Q: The target is bacterial 6-carboxy-5,6,7,8-tetrahydropterin synthase: MYRVTREMKFCYGHRLINYEGKCRHLHGHNGRVLVTLESPTLDHRGMLIDFADIKAVLQQWIDDTLDHNMLLCKDDPLVPILRERGERHYVMETNPTAENIARLIFERGREAGLPIVEVTLWETDTCHASFQGPLTITAVDVQANANGRVVAYG

The starting minibinder is: QKQLYLIKIRTSEPIINEDGEIVLSRSKITLGGKKVILELLRIDDKSKFAKLRLKYEDGSEEVFKSFMNPPWYKGKKVIYLIRLAIN

Predicted complex (target, then binder):
């Protein structure tokens, strides 16, 4: 198995509900995300995937959805308040812990077809959480276009 | 959990399918024990996404956009390497 890791960055605000510690108050982090992919094969360039393409797929989605945004659980009473005031926020199904944010990024990457095996989110310089899942990849090699009419393009 | 397939498609020229549509490739394959027709509809070189269609034996269809590696040539064939996540 070949393995590659790409680092990406974004900043976010959040708070936790049903929690008695300091994270119950709105605060922010400069998050550092490590995304790890695996594959049994490389392409004709000797690459699993170009590191730039991992960035283009995931960083763009992060920039559009999570970056410079306030991440809140759907049950957080601030959600209806921010909605009423037209303030930008992102609603998560769960408390926006580093664990759940790592899982969210993992699931988005898998949905896009990336062979992600692990996402690690560094919430501070010393604290990180990871979400990982098994990857079963079935390889299919196909000789295509049997029984079709060929289109003669210029 | 979605099943991930790494699909290598070897094809020569676009074809016209049974519905009169131009597709980059068409193949009959088995995925997860089911016979399907896989069609490569188009690619976007800038985004690196491929648009694909699966036609199932019951007549239903699904369309996907998935990341793909850059295609290359081997002789008269173009080779696509595409990842597909399906239920």
């Amino acid at each position: 198995m070949y393995r590659v890791t790409r680092e990406m960055k974004f900043c976010y605000g959040h708070r936790l509900i049903n929690y008695e510690g300091k994270c119950r108050h709105l605060h922010g982090h400069n998050g550092r995300v490590l995304v790890t992919l695996e594959s049994p094969t490389l392409d004709h360039r000797g690459m699993l995937i170009d590191f730039a393409d991992i960035k283009a797929v995931l960083q763009q989605w992060i920039d559009d959805t999570l970056d410079h945004n306030m991440l809140l659980c759907k049950d957080d009473p601030l959600v209806p308040i921010l909605r009423e005031r037209g303030e930008r926020h992102y609603v998560m199904e769960t408390n926006p812990t580093a664990e759940n944010i790592a899982r969210l990024i993992f699931e988005r990457g898998r949905e896009a077809g990336l062979p992600i095996v692990e996402v690690t989110l560094w919430e501070t310089d010393t604290c990180h959480a990871s979400f990982q899942g098994p990857l079963t990849i079935t390889a299919v090699d196909v000789q295509a276009n049997a029984n079709g009419r060929v289109v003669a393009y210029g | 959990q979605k099943q991930l397939y790494l699909i290598k498609i070897r094809t020569s020229e676009p074809i016209i399918n049974e519905d009169g549509e131009i597709v980059l490739s068409r193949s009959k394959i088995t995925l997860g024990g089911k016979k399907v027709i896989l069609e490569l509809l188009r690619i976007d070189d800038k985004s690196k996404f491929a648009k694909l269609r699966l036609k199932y034996e019951d007549g239903s269809e699904e369309v996907f956009k998935s990341f793909m590696n850059p295609p290359w040539y081997k002789g008269k064939k173009v080779i696509y390497l595409i990842r597909l996540a399906i239920n």

A: All structures and binding effects described here, however plausible, are computed predictions rather than measurements.

Q: The first step is R to D at position 10 of the binder. What happens?

A: R10, in strand 1, forms a salt bridge with target D141 and backbone hydrogen bonds with V142 and A144. The replacement is predicted to impair binding. No reliable bound arrangement emerges, perhaps because aspartate repels D141. The starting design remains the reference, meaning the best so far, on which each step builds.

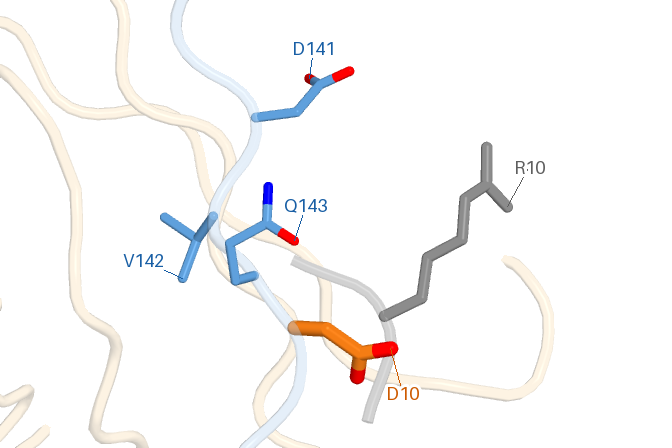
R to D at position 10, with the old side chain gray, the new one orange, and target D141, V142 and Q143 blue. In every panel, a dashed line is a polar contact in that particular model; the discussion ignores those that don't recur across predictions.

Q: What about K to E at position 2?

A: This loop lysine only grazes target E111. Glutamate is predicted to be harmful and is dropped. The binder's placement becomes uncertain, so repulsion from E111 is only a possible explanation.

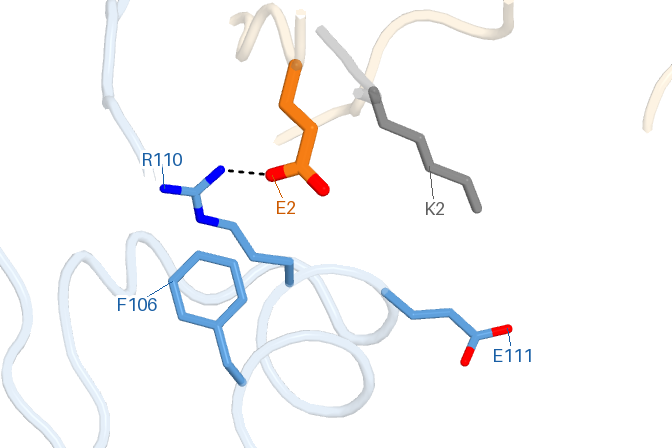
K to E at position 2, with target F106, R110 and E111.

Q: And L to M at position 4?

A: L4, in strand 1, rests against target P115, L135 and I137 and pairs its backbone with T138. Methionine is predicted to improve binding and enters the reference. It loses I137 but adds a backbone hydrogen bond to target T136, as binder Q1 and K2 also bond to T136. Its flexibility may let the strand's end settle closer.

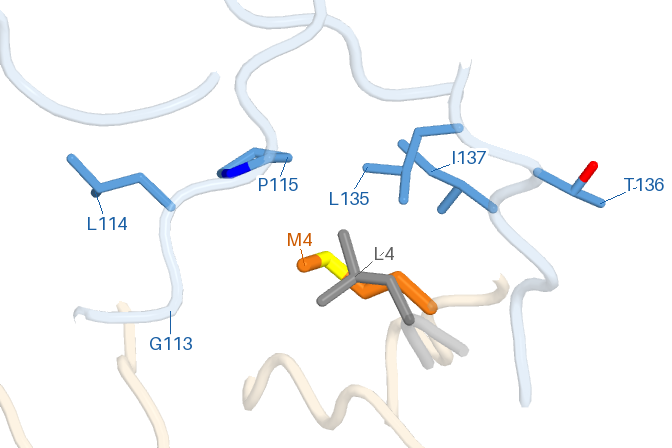
L to M at position 4, with target P115, L135, T136 and I137.

Q: How does R to K at position 26 fare?

A: R26, in strand 3, bonds through its backbone to target N145. Lysine is predicted to destabilize the complex, so arginine stays. K26 merely brushes target N145 and N147, suggesting that positive charge alone does not hold this backbone in place.

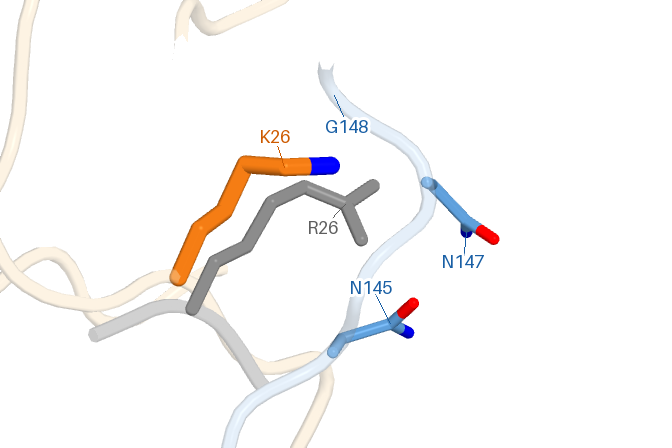
R to K at position 26, with target N145, N147 and G148.

Q: What follows from P to I at position 14?

A: This loop proline makes a backbone hydrogen bond with target V151. The replacement is predicted to be harmless, but is not adopted. Isoleucine just skims target Y153, and the bonds to V151 and T136 disappear. The contacts do not explain why this is tolerated.

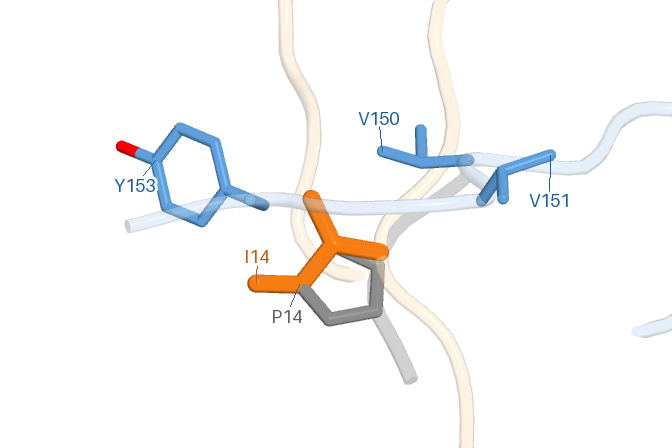
P to I at position 14, with target V150, V151 and Y153.

Q: And L to Y at position 6?

A: L6, in strand 1, touches target P40 and pairs with the backbone of T138 and V140. Tyrosine is predicted to impair binding and is discarded. It keeps those contacts, reaches target S39, P115 and I137, and bonds to the E38 backbone, while binder K8 shifts from target D141 to T41. The ring may disturb its neighbours more than it contributes.

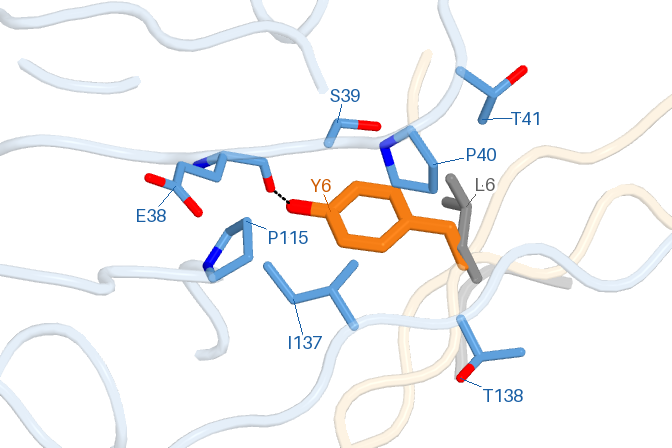
L to Y at position 6, with target E38, S39, P40, P115 and I137.

Q: What does F to I at position 67 do?

A: F67, in strand 6, lies against target I49, V57, G113 and L114. Binding is predicted to be essentially unchanged, and the reference stands. Isoleucine covers the same patch and adds a backbone bond to target A112, so an aromatic ring seems unnecessary.

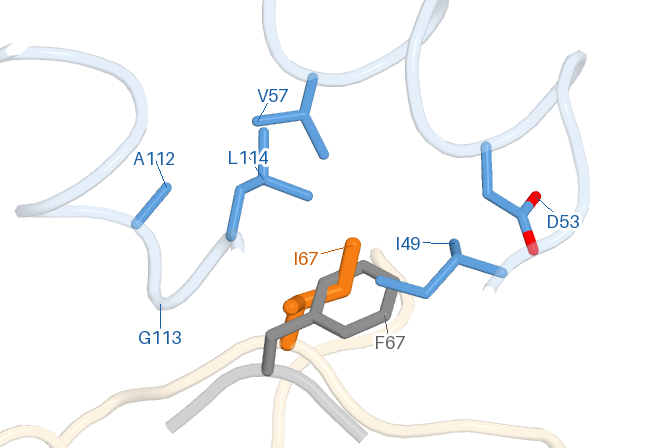
F to I at position 67, with target I49, V57, A112 and L114.

Q: How about R to I at position 83?

A: R83, in strand 8, contacts target I49 and P115 and hydrogen-bonds to the L48 backbone. This step is predicted to be harmful and is not kept. Of those partners, isoleucine retains only P115, probably because it lacks arginine's reach.

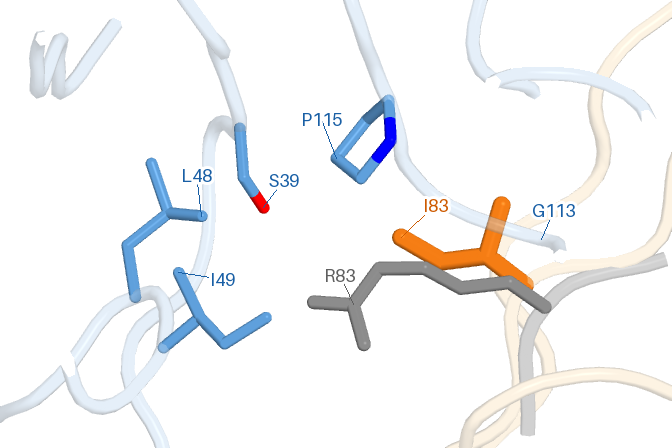
R to I at position 83, with target L48, I49 and P115.

Q: And A to Y at position 85?

A: A85, also in strand 8, has no consistent contact with the target. Tyrosine is predicted to stabilize the complex and joins the reference. It lies against target R110 and L135 and hydrogen-bonds to R110. Filling this unused space apparently outweighs losing the bonds from binder Q1 and K2 to target T136.

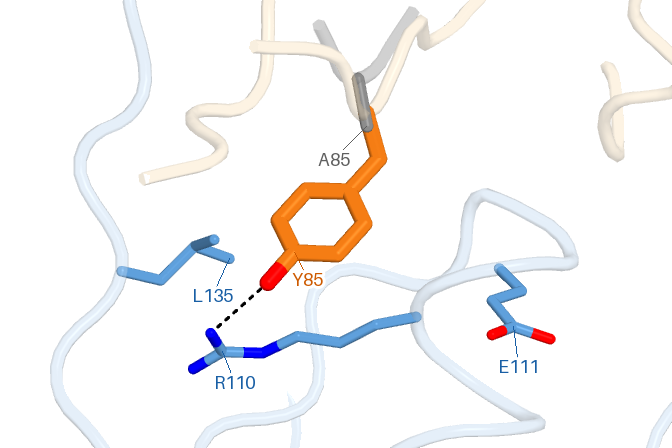
A to Y at position 85, with target R110, E111 and L135.

Q: What happens now with M to L at position 4?

A: M4 touches target G113, L114, P115 and L135 and pairs with T136 and T138. The reversal is predicted to be harmless, though methionine stays. Leucine contacts P115, L135 and I137 and now keeps both backbone pairings. Methionine's earlier advantage may therefore depend on context, fading once binder Y85 is present.

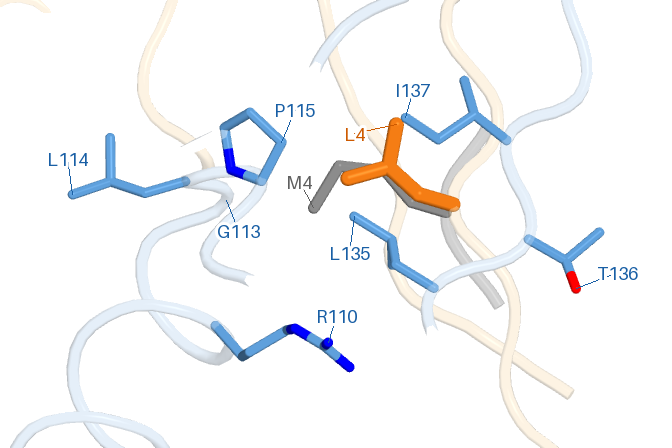
M to L at position 4, with target P115, L135, T136 and I137.

Q: And F to M at position 67?

A: Here F67 meets target I49, D53, V57 and L114, with a backbone bond to A112. The replacement is predicted to be neutral and is set aside. Methionine keeps everything except D53, again suggesting that several sizeable hydrophobic side chains suit this patch.

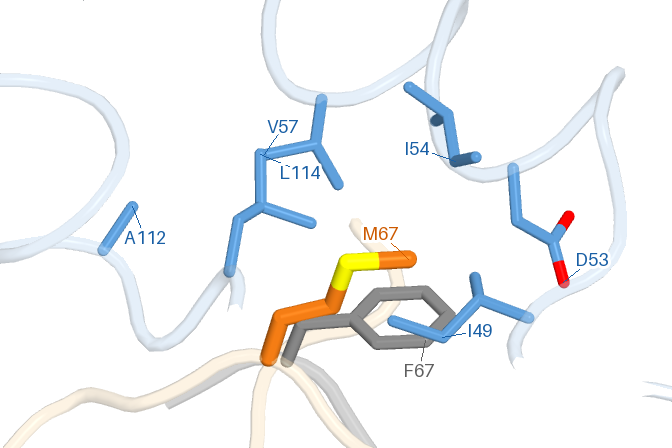
F to M at position 67, with target I49, D53, V57 and L114.

Q: What comes of L to F at position 81?

A: L81, in strand 8, leans on target D43. Phenylalanine is predicted to leave binding much the same, so leucine remains. The ring also reaches target H44, but extra contact with this polar loop seems to add little.

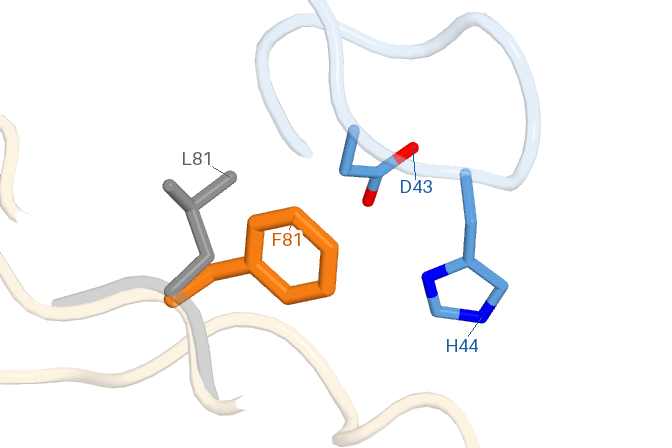
L to F at position 81, with target D43 and H44.

Q: And K to Q at position 65?

A: K65, in strand 6, makes only glancing contact with target E111 and A112. Glutamine is predicted to be harmless, and the reference is unchanged. It scarcely reaches E111, so the charge here probably matters little.

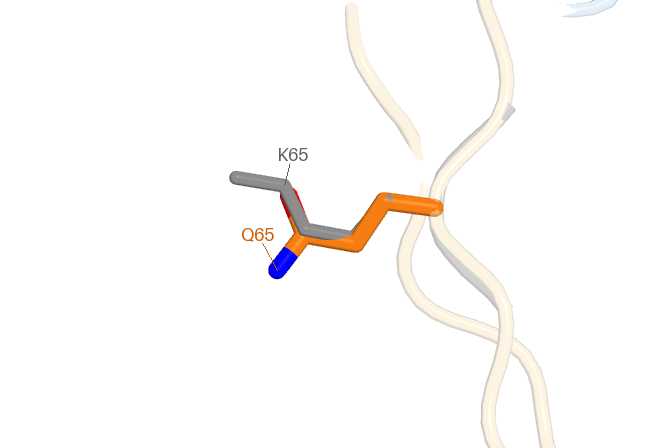
K to Q at position 65, with no target residue close enough to draw.

Q: How does R to L at position 83 turn out?

A: R83 now sits against target I49, G113 and P115. Leucine is predicted to destabilize the complex severely and is rejected. It keeps only P115, and binder K48 loses its salt bridge to target D53. As with isoleucine, a shorter, branched side chain seems unable to span the site.

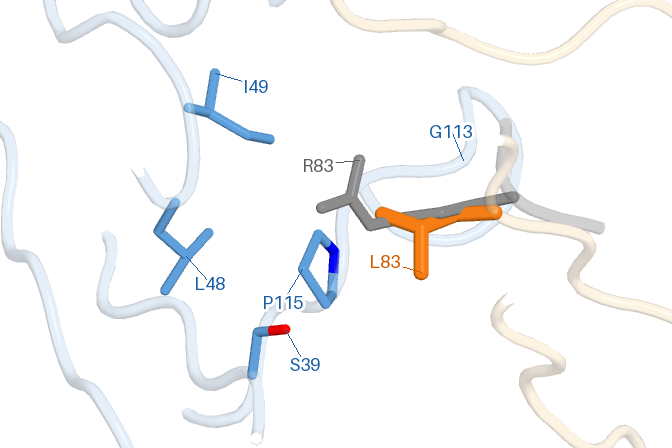
R to L at position 83, with target I49, G113 and P115.

Q: What about I to V at position 16?

A: I16, in strand 2, lightly brushes target R149 and V151. The step is predicted to be neutral and is not carried forward. Valine makes the same faint contacts, so the missing carbon appears dispensable.

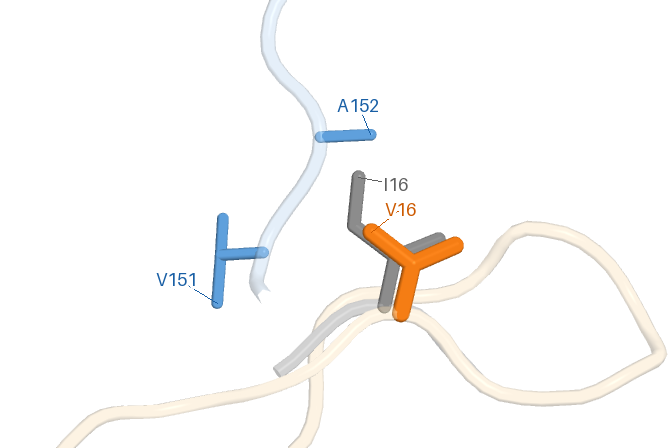
I to V at position 16, with target V151 and A152.

Q: And S to F at position 27?

A: S27, in strand 3, touches target A144. Phenylalanine is predicted to impair binding, so serine stays. The ring adds target V142 and V150, but binder I22 loses target V151, and binder K48 loses its salt bridge to D53. The bulk may push other parts of the interface out of position.

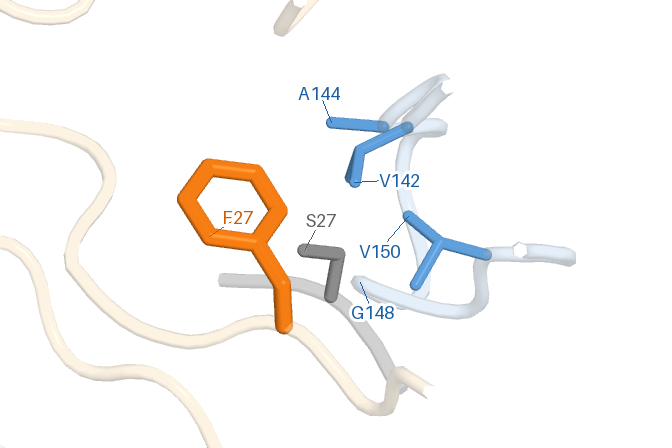
S to F at position 27, with target V142, A144 and V150.

Q: What does M to S at position 4 do?

A: M4 nestles among target G113, L114, P115 and L135. Serine is predicted to be very harmful and is not retained. No dependable bound structure results; a small polar side chain probably cannot fill the hydrophobic site that methionine and leucine both occupy.

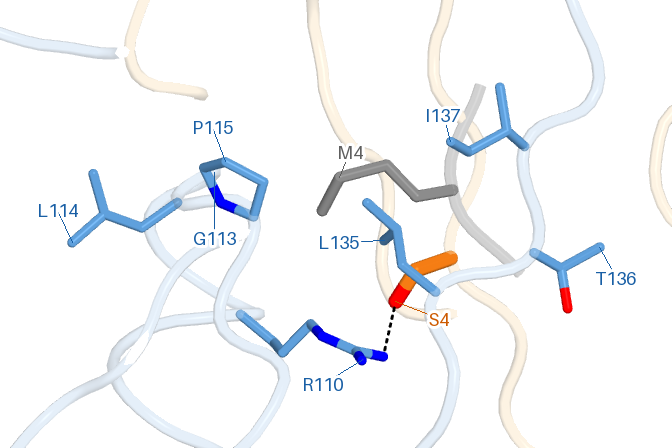
M to S at position 4, with target G113, L114, P115 and L135.

Q: Which design is best overall?

A: The one combining L to M at position 4 with A to Y at position 85, which together are predicted to improve binding greatly over the start: QKQMYLIKIRTSEPIINEDGEIVLSRSKITLGGKKVILELLRIDDKSKFAKLRLKYEDGSEEVFKSFMNPPWYKGKKVIYLIRLYIN

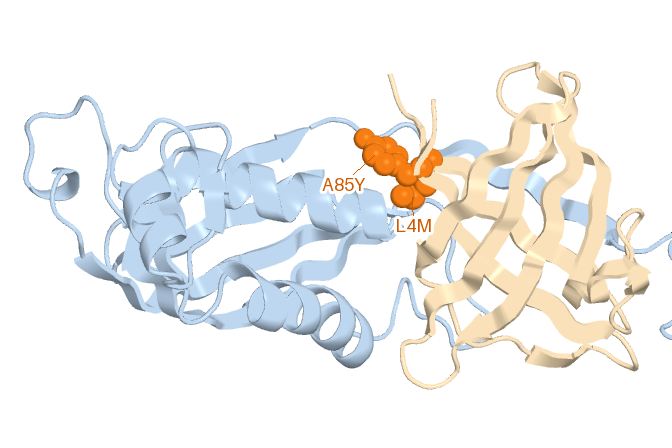
The final complex, with the target pale blue, the binder pale orange, and binder M4 and Y85 as orange spheres.

Q: What does this target want from a binder?

A: The predictions favor backbone pairing between binder strand 1 and the target stretch from T136 to A144, supported by methionine or leucine at position 4 and arginine at 10, opposite target D141. They also favor arginine's reach at 83 and tyrosine at 85, against target R110 and L135. Binder position 67 accepts phenylalanine, isoleucine or methionine, while 14, 16, 65 and 81 tolerate the replacements tried.

They disfavor acidic residues at binder positions 2 and 10, serine at 4, lysine at 26, shorter branched side chains at 83, and bulky rings at 6 and 27, even though those rings add contacts.